Editing a small helical binder against pheromone-binding protein 1

The binder covers a largely helical surface of pheromone-binding protein 1 from Ditrysia. Part of this surface is the target's N-terminal helix, rich in aromatic and aliphatic side chains. The rest comes from a middle helix and the methionine-rich C-terminal helix, with charged residues scattered among them.

Target sequence: MANARWRFVSVVYALYLTSAVLGSQDLMAKMTKGFTRVVDDCKTELNVGDHIMQDMYNYWREDYQLINRDMGCMLLCMAKKLDLMDDQTMHHGKTEDFAKSHGADDDVAKKLVSVIHECEQQHTGIADDCMRVLEVAKCFRTKIHELKWAPSMEVIMEEVMTAV

Starting binder sequence: SAEEKKILREAFPYMQKEMLEKFEKIVEAELAKVDGSDEEKEDLRQAALAPLGKPQAKLKARFQNFLKNN

Structure prediction before any mutation:
């Protein structure tokens, strides 16, 4: 009993300590950090305060409600600042290049673009650009979770705490 | 900024919750491989979960140090 308990606990802790973050989760966290490097520029341009960082840090949480129009406006501004837009939608080639610059291979980059495109097609009926972008972002979050590529808050906070 | 640090302090508990959930998934996967009664499996589960206080406290200290230095 005691030896079986100790062996079980030791195995579980060894498995936990050796478990790897999926490469796709790390990629998504790095892309998220890269996407947010223009946050301060957009906060200034849109006159949005630091409260928006709550939406930014919690974006990948499935249970976090993304309801603030300012978040949609911020995401739109940030995509434009990073030169990722073709008119009112994401530019496929520039978005692939952005993903590859953060470590994506060709297949992953193309898949990310296809997910964004699917989400854009589902929300063409929303006239307000900020609200349309917000709904596209919510859709993207859901689809990336379905792929099991979404970074956990553990992964996001580790990226924040490593200051890179 | 001070507001940004407040937001990070509010987000940190979710990091700890997710680490616990990841650990619990490993515990349940390994329990499925064990031949034993429900009572024996529950004893193993509790034995695995009980020491988690130390790594959680270490993570919190690391987070607090990060906030102090940034």
């Amino acid at each position: 009993m005691a030896n079986a308990r100790w062996r079980f606990v030791s195995v579980v802790y060894a498995l936990y300590l050796t478990s790897a973050v999926l490469g796709s989760q790390d990629l998504m966290a790095k892309m998220t950090k890269g996407f947010t490097r223009v946050v301060d520029d957009c906060k200034t341009e849109l006159n949005v305060g630091d409260h928006i960082m709550q939406d930014m840090y919690n974006y990948w949480r499935e249970d976090y409600q993304l309801i603030n129009r300012d978040m949609g406006c911020m995401l739109l501004c940030m995509a434009k600042k990073l030169d990722l837009m073709d008119d009112q939608t994401m530019h496929h080639g520039k978005t692939e290049d952005f993903a590859k610059s953060h470590g994506a291979d060709d297949d992953v980059a193309k898949k990310l673009v296809s997910v964004i495109h699917e989400c854009e097609q589902q929300h063409t009926g929303i006239a307000d650009d900020c609200m349309r972008v917000l709904e596209v972002a919510k859709c993207f979050r859901t689809k990336i979770h379905e792929l099991k590529w979404a970074p956990s808050m553990e992964v996001i906070m580790e990226e924040v705490m490593t200051a890179v | 900024s001070a507001e940004e640090k407040k937001i990070l302090r509010e987000a940190f508990p979710y990091m700890q919750k997710e680490m616990l959930e990841k650990f619990e998934k490993i515990v349940e996967a390994e329990l499925a491989k064990v031949d034993g009664s429900d009572e024996e499996k529950e004893d193993l589960r509790q034995a695995a979960l009980a020491p988690l206080g130390k790594p959680q406290a270490k993570l919190k200290a690391r987070f607090q140090n990060f906030l102090k230095n940034n």

The binder has 70 residues and meets the target with two helices. All structures and binding outcomes here come from computer prediction, not from measurement.

Round 1 edits the binder's first helix, changing phenylalanine 23 to leucine and glutamate 30 to asparagine, and the result is predicted to bind less strongly. Phe23 originally rests on the target's Val12, Tyr13 and Tyr16, and Glu30 on its Phe8, Val12 and Leu15. Both replacements are smaller and may cover that helix poorly, but the variant cannot be placed reliably, so its contacts are unknown. The starting design stays.

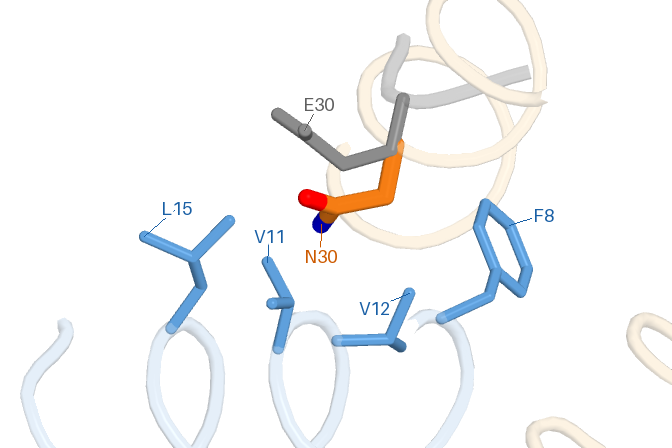
Glutamate 30 to asparagine, overlaid on the earlier design's pose near Phe8, Val12 and Leu15, with the old side chain gray, the new one orange and target residues blue. Dashes in these pictures mark polar contacts in a single prediction; only those that persist from model to model count as bonds in the text.

Round 2 changes glutamate 4 to lysine, alanine 11 to methionine, tyrosine 14 to asparagine and lysine 17 to proline, and predicted binding appears diminished. Again no trustworthy arrangement emerges. Tyr14 had lain against the target's Arg61 and Met153, while Lys17 had no lasting contact. Proline interrupts a helix's backbone hydrogen bonding, which makes it a suspect, though the four edits cannot be separated. None is kept.

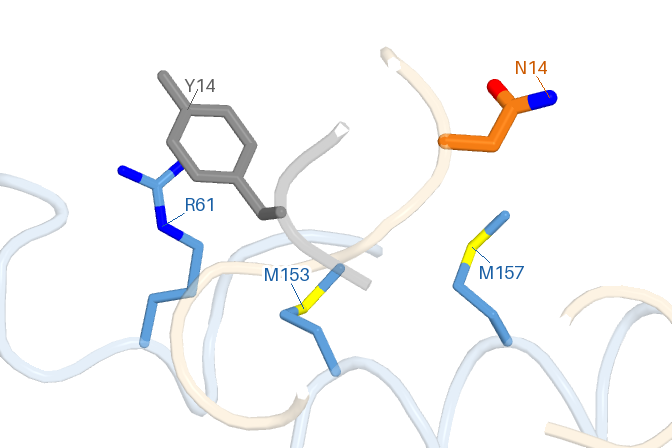
Tyrosine 14 to asparagine, overlaid on the earlier design's pose near Arg61, Met153 and Met157.

In round 3, isoleucine 7 to valine with leucine 52 to phenylalanine confers greatly improved predicted binding. Val7 keeps the same target neighbours, Met53, Gln54 and Tyr57. On the second helix, Leu52 touched only the target's Tyr13, whereas Phe52 also reaches Tyr16 and makes a backbone hydrogen bond to Tyr13, as the binder's Pro51 slips off it. A ring beside two tyrosines is a plausible source of the gain, although neither edit is tested alone. This becomes the best design so far.

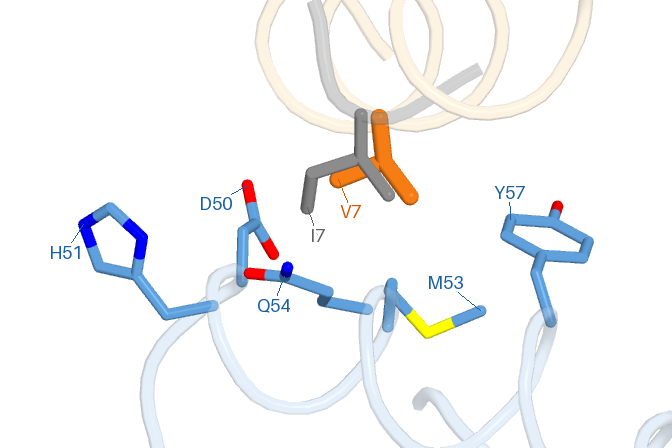
Isoleucine 7 to valine, beside the target's Met53, Gln54 and Tyr57.

Round 4 changes leucine 31 and valine 34 to methionine, and the modelled interaction is essentially unaffected. Both positions touch the target's Phe8 before and after, so the longer hydrophobic chains seem to do the same job. The edits are set aside.

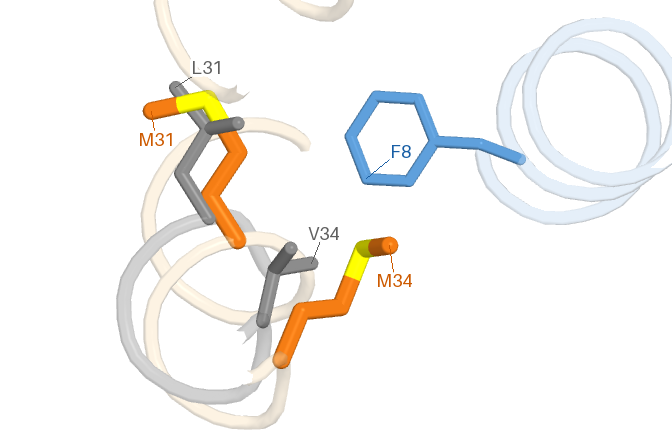
Leucine 31 to methionine and valine 34 to methionine, around the target's Phe8.

If you change only glutamate 4 to lysine, as in round 5, predicted binding goes up. Both side chains lean on the target's Met53, but lysine adds a salt bridge to its Asp40. With the target's Asp50 also nearby, a positive charge probably suits this spot better than a negative one. Lys4 is carried forward, showing that a losing combination, like that of round 2, can conceal a useful edit.

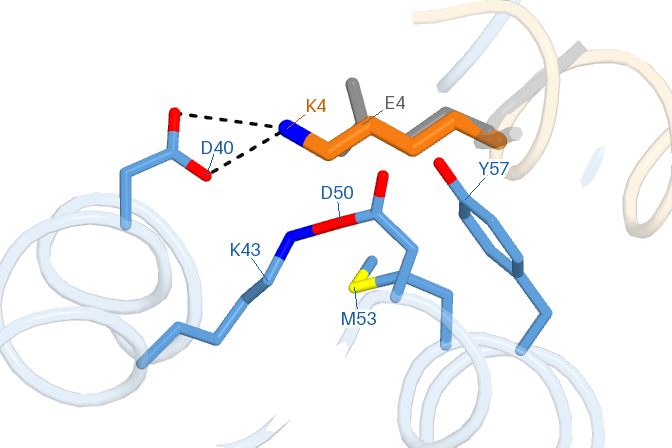
Glutamate 4 to lysine, among the target's Asp40, Lys43, Asp50 and Met53.

With round 6's edits, alanine 11 to methionine and proline 51 to methionine, the binder is expected to bind more strongly. Ala11 only grazed the target, while Met11 reaches its Tyr57, Asn58 and Met157. Met51 likewise turns a glancing touch on the target's Tyr13 into contact with Val9 and Tyr13. Some neighbouring contacts come and go, but filling these two gaps seems to pay overall. Both edits are kept.

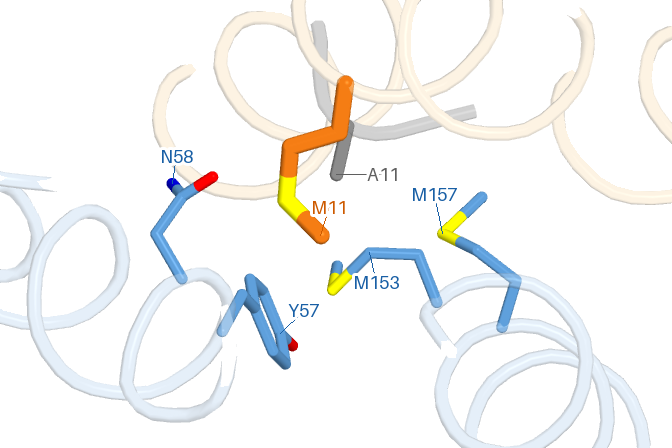
Alanine 11 to methionine, near the target's Tyr57, Asn58 and Met157.

In the presence of round 7's phenylalanine 23 to methionine and leucine 59 to valine, modelled binding appears diminished. Met23 retains the target's Val12 and Tyr16 but loses Tyr13, as does the binder's Met51. Val59 gives up a faint contact with the target's Met161. A flexible chain may fill the site at 23 less well than a flat ring, though either edit could be responsible. Both are dropped.

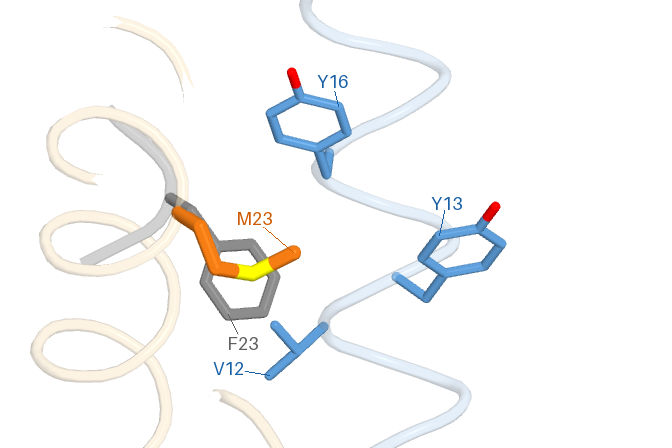
Phenylalanine 23 to methionine, against the target's Val12, Tyr13 and Tyr16.

Judged against the best design so far, round 8's leucine 8 to tyrosine and phenylalanine 52 to tyrosine confer much weaker predicted binding. Tyr8 gains a hydrogen bond to the target's Tyr57 but loses Met157, and Tyr52 holds the target's Tyr16 but loses Tyr13. The binder's Phe23 and Val27 also shed contacts with the N-terminal helix. Extra bulk and polar hydroxyls may disturb these hydrophobic sites, and the pair is rejected.

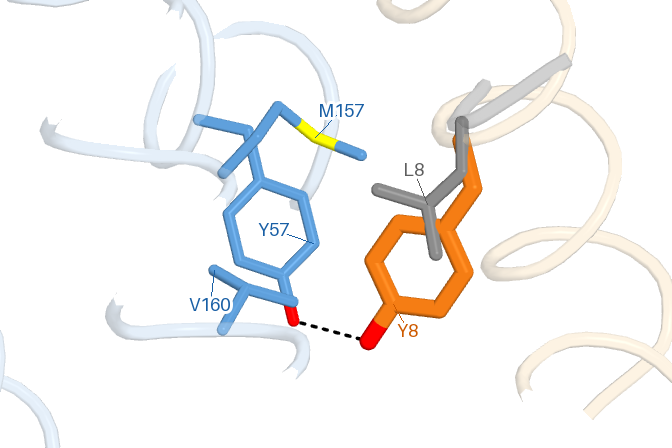
Leucine 8 to tyrosine, beside the target's Tyr57, Met157 and Val160.

Round 9 changes valine 7 to glutamine and glutamate 10 to aspartate, leaving the predicted interaction about where it was. Gln7 adds contact with the target's Met53 and hydrogen bonds to the backbone of Asp50 and Gln54. Asp10 loses a light touch on Gln54, however, and the binder's Met11 and Glu18 each lose an interaction. Gains and losses may cancel, and neither edit is adopted.

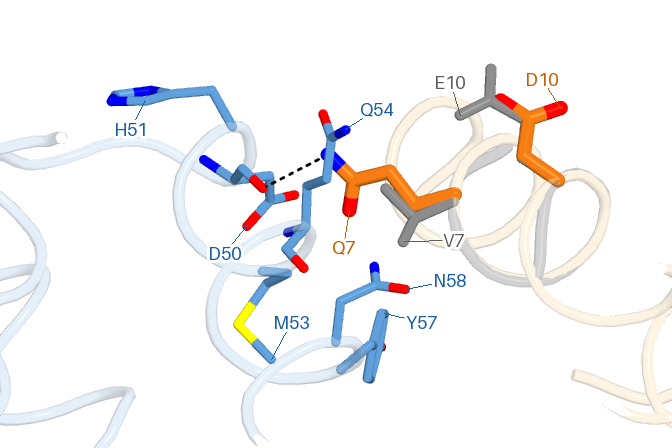
Valine 7 to glutamine and glutamate 10 to aspartate, near the target's Asp50, Gln54 and Tyr57.

If you change methionine 11 to leucine, as in round 10, computed binding stays put. Leucine still meets the target's Tyr57 and Asn58 but no longer Met157, suggesting that this last contact is dispensable. Met11 remains.

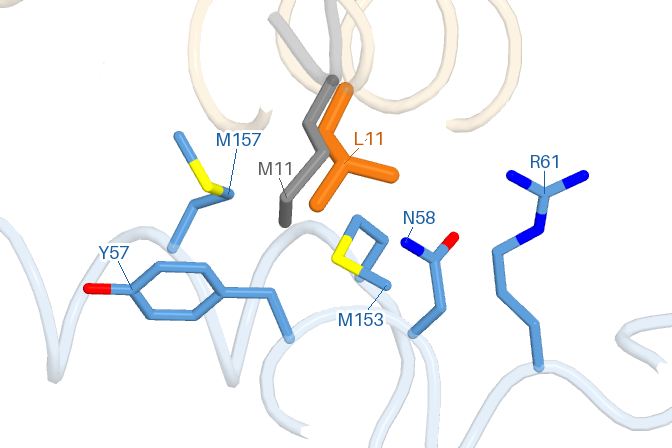
Methionine 11 to leucine, near the target's Tyr57, Asn58 and Met157.

Round 11 edits lysine 22 to glycine and glutamate 30 to leucine, and the binder is predicted to bind far less strongly. Lys22 lay along the target's Tyr16 and Ser19 and hydrogen bonded to the Ser19 backbone. Glycine offers none of this and also tends to destabilize helices. Leu30 adds the target's Val11 to its neighbours, but the binder's Met51 and Phe52 both lose Tyr13. Glycine is the likelier culprit, though unproven, and both edits are discarded.

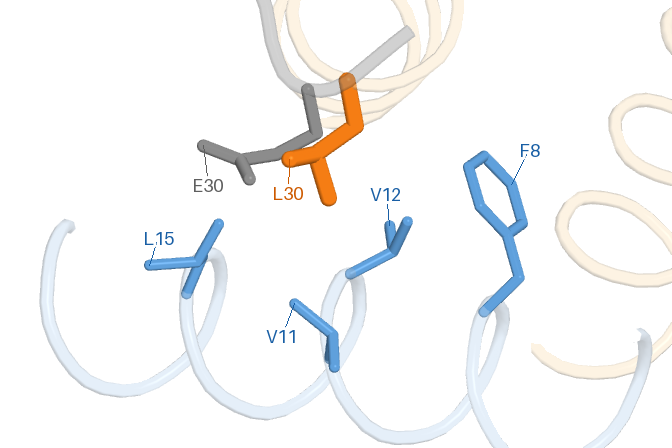
Glutamate 30 to leucine, beside the target's Phe8, Val11, Val12 and Leu15.

With round 12's valine 7 to isoleucine, tyrosine 14 to glutamine, methionine 15 to isoleucine and proline 55 to histidine, predicted binding appears enhanced. Ile7 regains the target's Met53, and Ile15 keeps Met153, Glu154 and Met157. Gln14 leaves Met153 and only brushes the target's Arg61, which now forms a salt bridge with the binder's Glu18. Where Pro55 simply touched the target's Tyr13, His55 hydrogen bonds to Tyr13 and Glu154 and rests against Tyr16. Linking two target helices this way could help, but the credit belongs to the set. All four are carried forward.

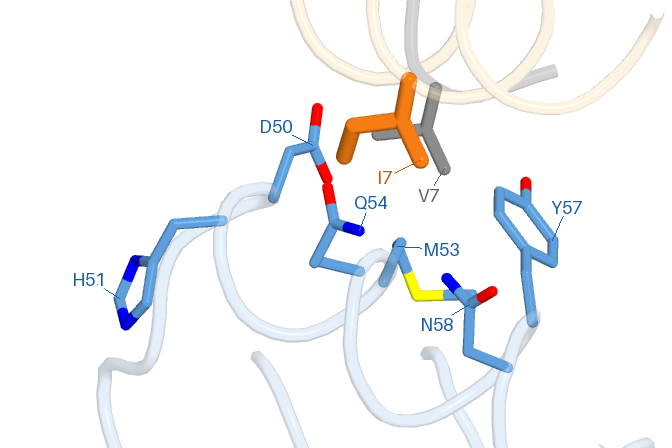
Valine 7 to isoleucine, beside the target's Met53, Gln54 and Tyr57.

In round 13, leucine 44 to methionine confers no real change in predicted binding. The side chain stays on the target's Phe8 and trades Arg5 for Ala4, apparently an even exchange. Leu44 is retained.

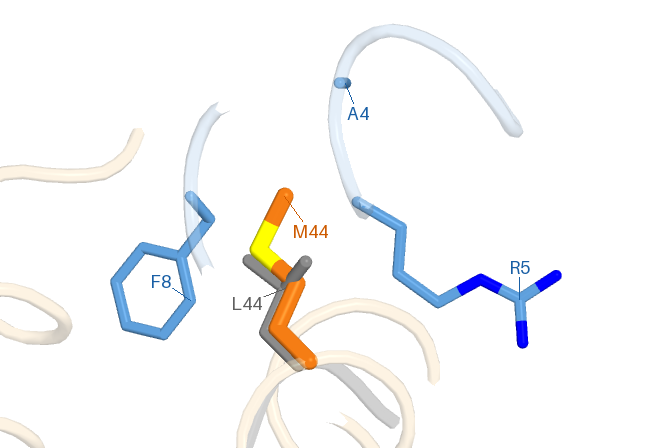
Leucine 44 to methionine, near the target's Ala4, Arg5 and Phe8.

Round 14 changes isoleucine 7 to valine and valine 27 to isoleucine, and the modelled interaction suffers. Val7 loses the target's Met53, and Ile27, despite being larger, only skims the Phe8 and Val12 that Val27 sat against. The binder's Lys4 regains a salt bridge to Asp40 that had lapsed, without rescuing the variant. Since Val7 was part of an earlier gain, a poor fit at 27 is a reasonable guess. Neither edit is kept.

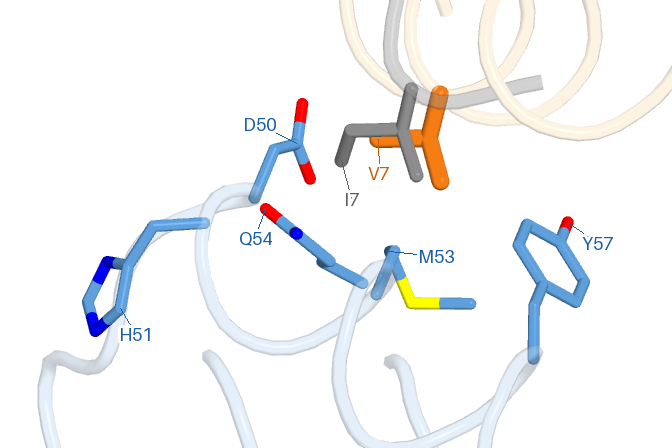
Isoleucine 7 to valine, with the target's Met53, Gln54 and Tyr57.

If you change lysine 4 to phenylalanine, isoleucine 15 to valine, lysine 22 to tyrosine and isoleucine 26 to tyrosine, as in round 15, predicted binding goes down. Phe4 trades the target's Asp50 and Met53 for Tyr57, and Val15 loses Glu154. Both new tyrosines hydrogen bond to the target's Ser19, but Tyr26 abandons Val12 and Tyr16, and the binder's Val27 loses Phe8 and Val12. The added rings may crowd the helices apart. The best design so far stands.

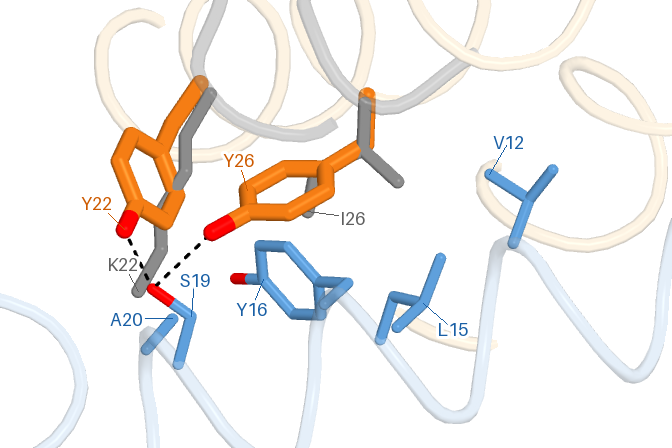
Isoleucine 26 to tyrosine and lysine 22 to tyrosine, near the target's Val12, Leu15, Tyr16 and Ser19.

Round 16 edits phenylalanine 23 to tryptophan, and the binder is expected to bind less strongly. Tryptophan keeps the target's Val12 and Tyr16 and adds Tyr13, while the binder's distant Phe66 loses Val160. The larger ring may shift the binder, but the contacts do not clearly explain the decline. Phe23 stays.

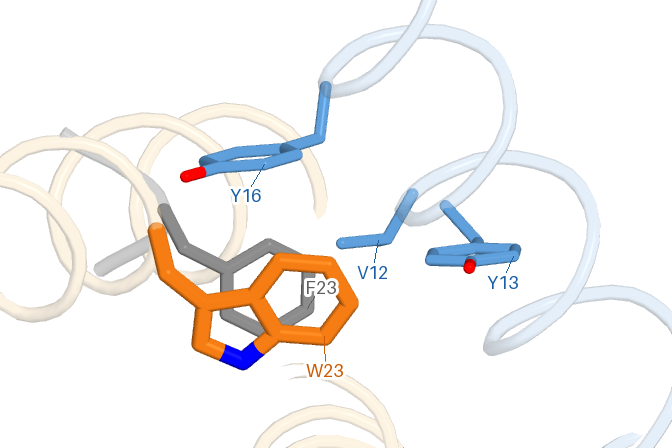
Phenylalanine 23 to tryptophan, against the target's Val12, Tyr13 and Tyr16.

The overall best is the design from round 12, which has a confidently modelled interface and is predicted to bind far better than the start.

Final binder sequence: SAEKKKILREMFPQIQKEMLEKFEKIVEAELAKVDGSDEEKEDLRQAALAMFGKHQAKLKARFQNFLKNN

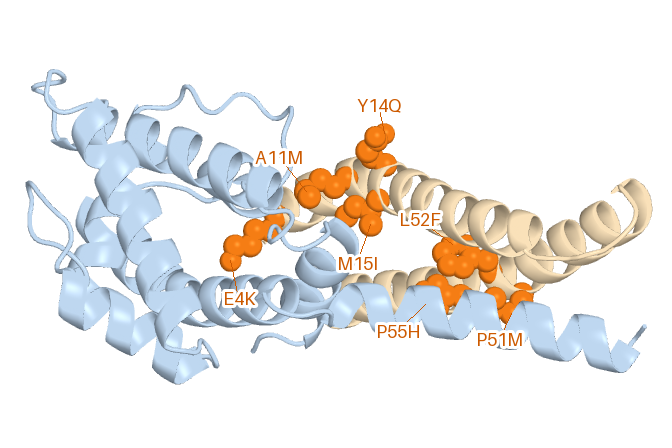
The whole final complex, with the target pale blue, the binder pale orange and side chains that differ from the start as orange spheres.

Against this target, the predictions favor close hydrophobic coverage of the N-terminal helix, especially Phe8, Val12, Tyr13 and Tyr16. The binder supplies it with phenylalanine at 23 and 52, aliphatic chains at 26 and 27, and methionine at 51. Lys22 and His55 add hydrogen bonds to the target's Ser19, Tyr13 and Glu154. Binder positions 31, 34 and 44 tolerate methionine without gain.

Across the target's middle and C-terminal helices, the favored binder has medium-sized hydrophobic chains at 7, 8, 11 and 15, with Phe63 and Phe66 covering the target's Met161. Lysine is preferred to glutamate at binder position 4, near the target's aspartates, although its salt bridge is absent from the final model.

The predictions argue against tryptophan at binder position 23, and every smaller residue tried there is also part of a losing variant. With less certainty, because these edits come in groups, they discourage tyrosine at 8, 26 and 52, and proline or glycine within the first helix. New hydrogen bonds do not appear to make up for lost hydrophobic fit.